The starting design is a nanobody that lays all three of its binding loops (CDRs) across the strands and neighbouring loops of Ras suppressor protein 1 (UniProt Q01730). All structures and binding outcomes described here are computed, and none has been measured.

Target sequence: SKSLKKLVEESREKNQPEVDMSDRGISSMLDVNGLFSLAHITQLVLSHNKLTTVPPNVAELKNLEVLNFFNNQIEELPTQISSLQKLKHLNLGMNRLNTLPRGFGSSRLLEVLELTYNNLNEHSLPGNFFYLTTLRALYLSDNDFEILPPDIGKLTKLQILSLRDNDLISLPKEIGELTQLKELHIQGNRLTVLPPELGNLDLTGQKQVFKAENNPWVTPIADQFQLGVSHVFEYIRSETYKYLYGRHMQANPEPPKKNNDKSKKISRKPLAAKNK

Starting nanobody: QGQLVESGGGLVQPGGSLRLSCADAGSTFDLYAMAWYRQAPGKERELVARITYGGRTNYADFVKGRFTISRDNAKSTLYLQMNSLKPEDTAMYYCAATKWTSYDLRPTSYDYWGQGTRVTVSA

Residues are numbered sequentially along each chain, not by an antibody scheme. In CDR1, D30 forms a salt bridge with target R136, and L31 rests against target R136 and I160. In CDR2, Y53 hydrogen-bonds to target H89. CDR3 spans the surface from target E183, which pairs with its K99, to target E18, which meets its Y103.

## Round 1: S27F/T98D

Binder S27 lies against target K207 and hydrogen-bonds to its backbone, while T98 in CDR3 has no steady contact. S27F/T98D leaves predicted affinity about the same and is not kept. The pose shifts, and F27 meets target K182, E183 and K207. The added packing may simply offset the lost hydrogen bond.

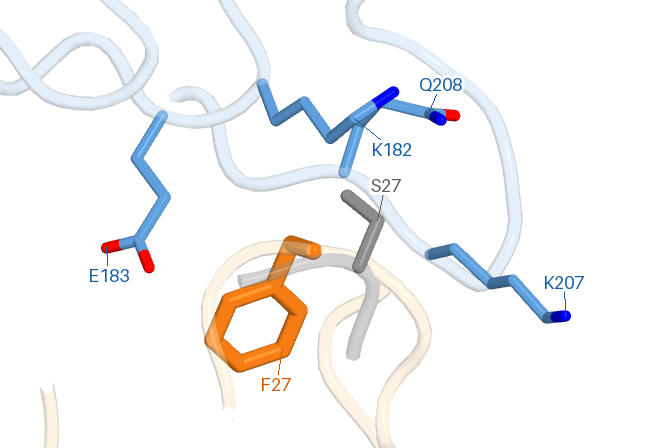
S27F beside target K182, E183 and K207, with the old side chain gray, the new one orange and target residues blue. Only one of the repeated predictions is pictured each time, with dashes for its possible hydrogen bonds; some don't hold up in repeat predictions, and the text doesn't count them.

## Round 2: S27F/T101L

S27F now accompanies a mutation of CDR3's T101, which touches target V66 and H89. The pair scores level with the starting design, which stays in place. In a shifted pose, F27 only grazes the target, while L101 still touches V66 and makes a backbone hydrogen bond to target N68. The extra hydrophobic surface seems to bring no net benefit.

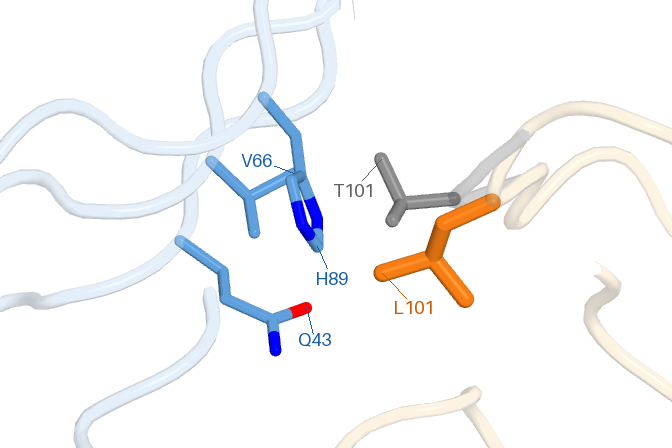
T101L with target Q43, V66 and H89.

## Round 3: D30Q/R106Y

These mutations remove two binder charges: D30, paired with target R136, and R106 in CDR3, which brushes target D23 and H48. The variant is predicted to bind far more weakly and is dropped. It has no reliable pose from which to read contacts. Losing the salt bridge is a plausible cost, but either mutation could be responsible.

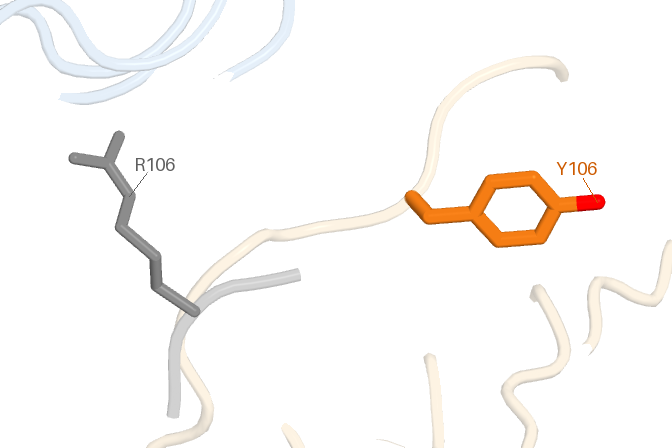
R106Y, with the old binder laid onto the new pose and no target residue close enough to draw.

## Round 4: S27F/Y103W

Alongside S27F, tryptophan replaces binder Y103, which touches target E18, Q43 and V45 and hydrogen-bonds to Q43. Predicted affinity increases, making this the best design so far. W103 lies against target D20 and V45, F27 has no steady contact, and binder Y32 gains a hydrogen bond to target E183. The broader ring at 103 may suit this patch, although neither mutation is tested alone.

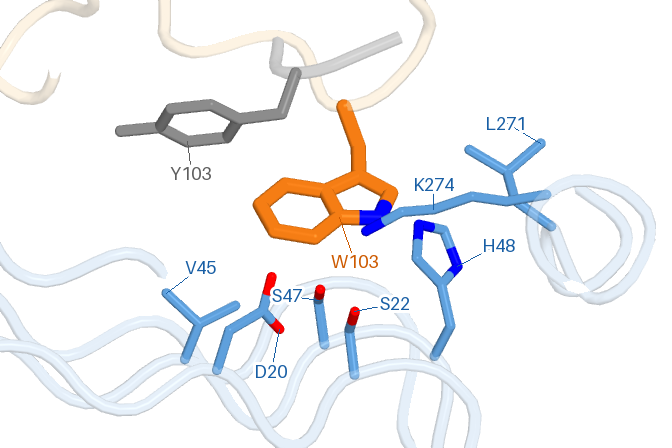
Y103W near target D20, V45 and H48, with the old binder laid onto the new pose.

## Round 5: T101Y/W103Y

Binder T101, now without a steady partner, becomes tyrosine, as does W103, which touches target D20 and V45. Predicted binding is essentially unchanged, so the round 4 design stands. Both tyrosines hydrogen-bond to target E18, and Y101 also bonds to target Q43. However, the pose shifts and binder Y32 loses its bond to target E183, so gains and losses may cancel.

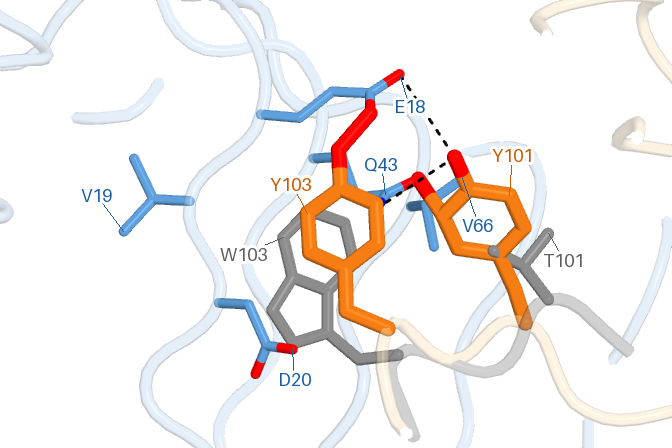
T101Y/W103Y near target E18, D20, Q43 and V66, with the old binder laid onto the new pose.

## Round 6: R106L

Binder R106 has no steady target contact in the best design so far. Replacing it with leucine is expected to hurt, and the arginine stays. The variant cannot be placed on the target with confidence, and the contacts do not explain the loss. Arginine might contribute through its charge or by influencing the shape of CDR3.

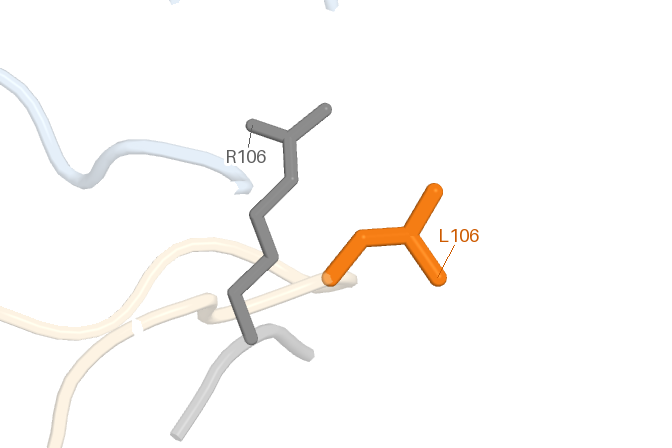
R106L, with the old binder laid onto the new pose and no target residue near enough to show.

## Round 7: G54E/K99F/D104W/R106L

Of these binder positions, K99 lightly touches target Y139, while G54 in CDR2 and D104 and R106 in CDR3 lack steady contacts. The combination is a poorer predicted binder and is set aside.

In the shifted pose, E54 meets target V66, F99 meets Y139, S162 and H185, W104 meets S47, H48, F70 and K274, and L106 meets K269. Binder R56 loses a salt bridge with target E18. R106L, unfavorable alone, may outweigh any useful packing.

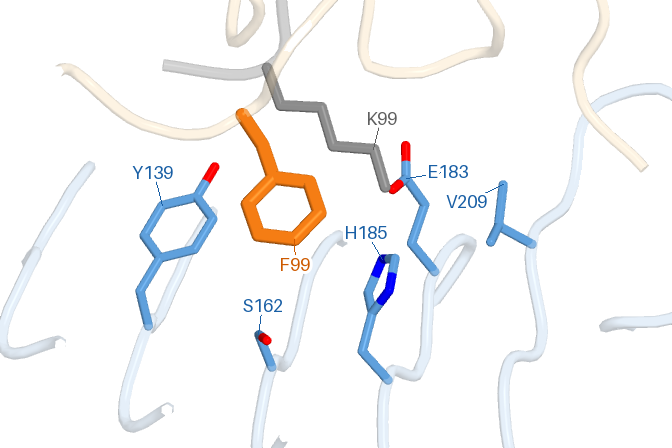
K99F among target Y139, S162, E183 and H185.

## Round 8: G54E/S102E

Glutamates replace binder G54 and S102, neither of which has a steady partner. The result scores slightly above the best design so far and takes its place. E54 touches target V66 and hydrogen-bonds to N68 and, through its backbone, to Q43. E102 rests on target F70. As the pose shifts, binder R56 trades target E18 for V45. The longer side chains probably reach surface that glycine and serine cannot, though their separate shares are unknown.

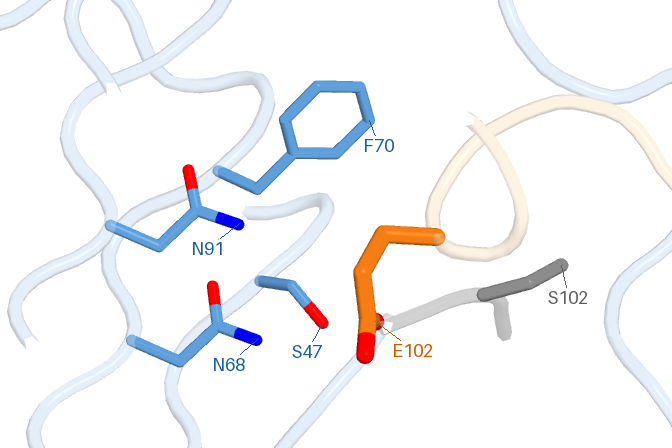
S102E with target S47, N68, F70 and N91.

## Round 9: F27D/D104R

Binder F27 now skims target E183 and K207, and D104 has no steady contact. With F27D/D104R, predicted affinity decreases, and neither mutation is kept. D27 forms a salt bridge with target K182, but the pose moves, and binder Y32 and K99 lose their packing against target E183 and Y139 respectively. The new ion pair may not repay those losses, or the charge reversal at 104 may itself be costly.

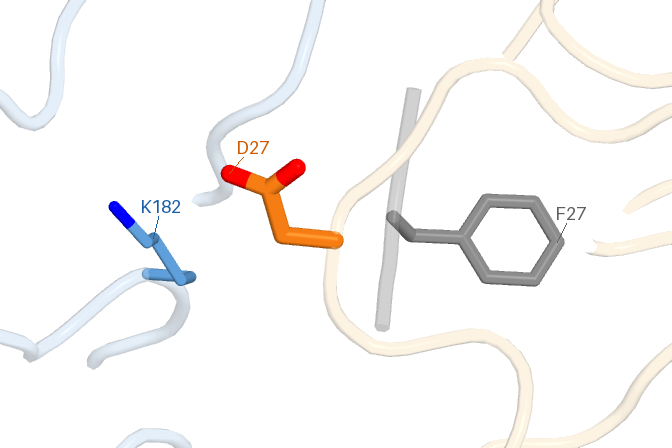
F27D beside target K182, with the old binder laid onto the new pose.

## Round 10: K99L/W103P

In CDR3, K99 leans on target Y139, while W103 by now only grazes target H48 and L271. K99L/W103P is predicted to bind more tightly, and both mutations are carried forward. L99 nestles among target Y139, I160 and H185, a group of rings and aliphatic carbon that plausibly suits leucine better than a charged lysine. P103 has no steady contact, but proline restricts the backbone and could help set the loop's shape.

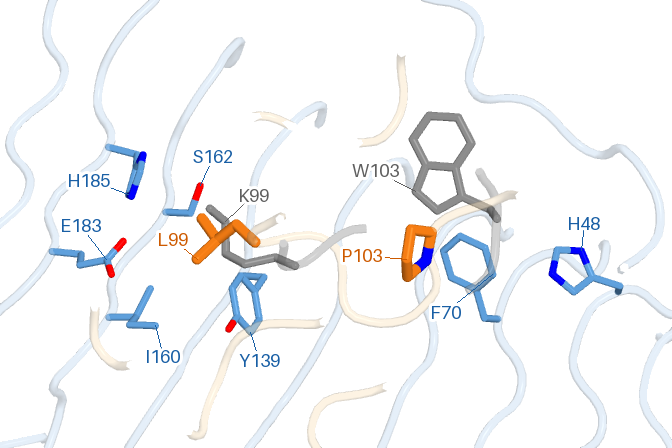
K99L/W103P with target H48, F70, Y139, I160 and H185.

## Round 11: W100Y

Binder W100 sits against target F70, T116 and I266. Tyrosine in its place gives a better predicted binder, which becomes the best design so far. Y100 retains only the contact with target I266. The gain belongs to this single mutation, yet the contacts do not account for it. Perhaps the smaller ring lets neighbouring CDR3 residues settle more comfortably.

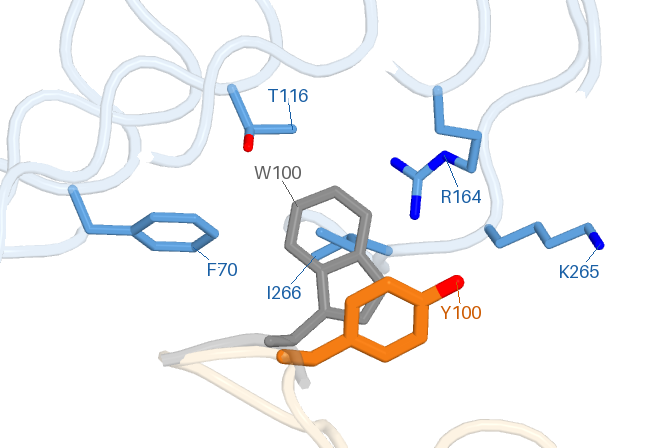
W100Y with target F70, T116, R164 and I266.

## Round 12: L105D/R106L

Binder L105 rests on target L271, and R106 now hydrogen-bonds to the backbone of target K265. Mutating both is expected neither to help nor to hurt, and the round 11 design remains. The pose shifts, with L106 against target K274 and D105 just brushing it. This rearrangement may compensate for losing the arginine, suggesting that its importance depends on its surroundings.

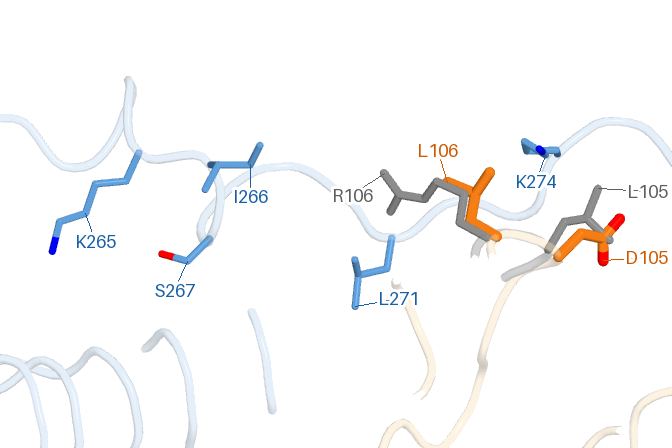
L105D/R106L near target K265, L271 and K274.

## Round 13: R106L/S109E

Binder R106, bonded to the backbone of target K265, is mutated together with S109, a CDR3 residue with no steady partner. The variant scores below the best design so far and is discarded. Neither new side chain holds a contact, and in the shifted pose binder T101 leaves target E114. The lost hydrogen bond or the more negative loop could be the cause.

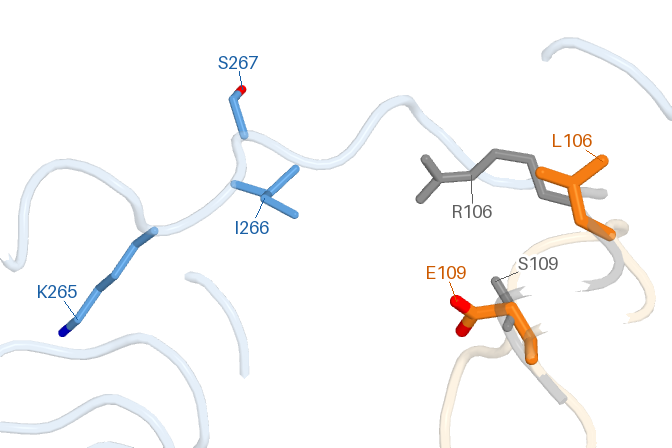
R106L/S109E near target K265, I266 and S267.

## Round 14: D104W/S109E

Here S109E is paired with a mutation of binder D104, which lies against target S267 and hydrogen-bonds to its backbone. Predicted affinity decreases, and the pair is not adopted. W104 touches target P270 and E109 touches target I266, while the pose shifts and binder T28 and E54 leave target Q159 and V66. A bulky ring may be a poor substitute for aspartate's hydrogen bond, although S109E is also present in the previous round's decline.

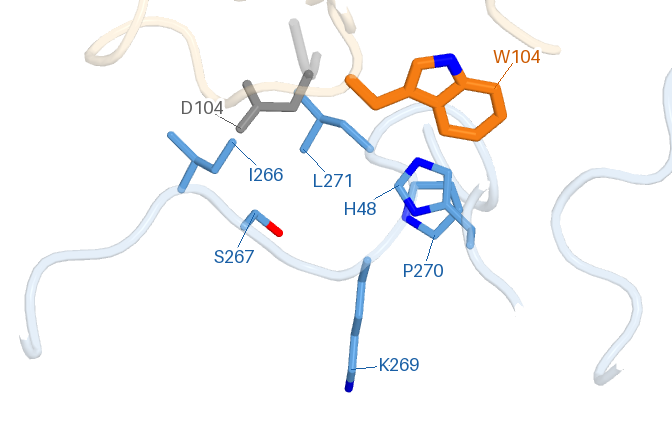
D104W near target I266, S267, P270 and L271.

## The resulting design and what the target favors

The best design overall comes from round 11 and carries S27F/G54E/K99L/W100Y/S102E/Y103P. It is predicted to bind far more tightly than the starting nanobody, and its interface is modelled with confidence.

Final nanobody: QGQLVESGGGLVQPGGSLRLSCADAGFTFDLYAMAWYRQAPGKERELVARITYEGRTNYADFVKGRFTISRDNAKSTLYLQMNSLKPEDTAMYYCAATLYTEPDLRPTSYDYWGQGTRVTVSA

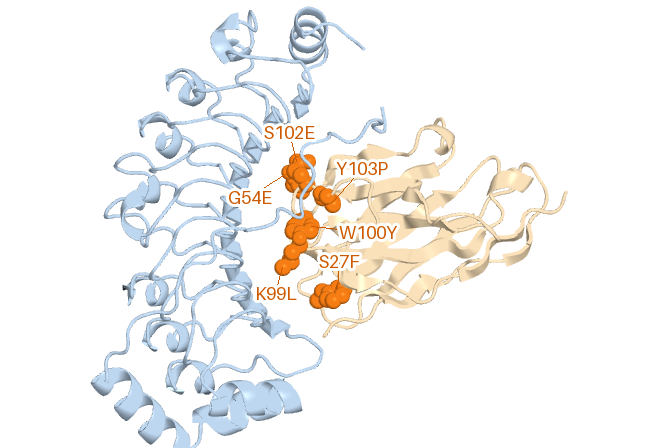
The final complex, with the target pale blue, the binder pale orange and side chains that differ from the start as orange spheres.

In CDR1, the predictions favor an acidic D30 facing target R136, an aliphatic L31 on target I160, and Y32 donating a hydrogen bond to target E183. Position 27 holds no steady contact in the final interface. In CDR2, the aromatic Y53 covers target H89 and V112, while the long side chains of E54 and R56 lie on target V66 and V45.

In CDR3, they favor leucine at 99 against target I160 and H185, and tyrosine over tryptophan at 100, the only gain traced to a single mutation. The polar T101 and E102 hydrogen-bond to target N91 and N68, and position 103 accepts proline, at least alongside L99. Binder D104, L105 and R106 hold the target's C-terminal stretch, with the charged residues bonding to its backbone and the leucine resting on target L271.

The predictions argue against replacing binder R106, a change tolerated only together with L105D. They also disfavor variants that neutralize D30, put tryptophan or arginine at 104, or put glutamate at 109, though these mutations appear only in combination. Added bulk and new contacts are unreliable guides on this surface, where a gain at one position often comes with a shifted pose and a loss elsewhere.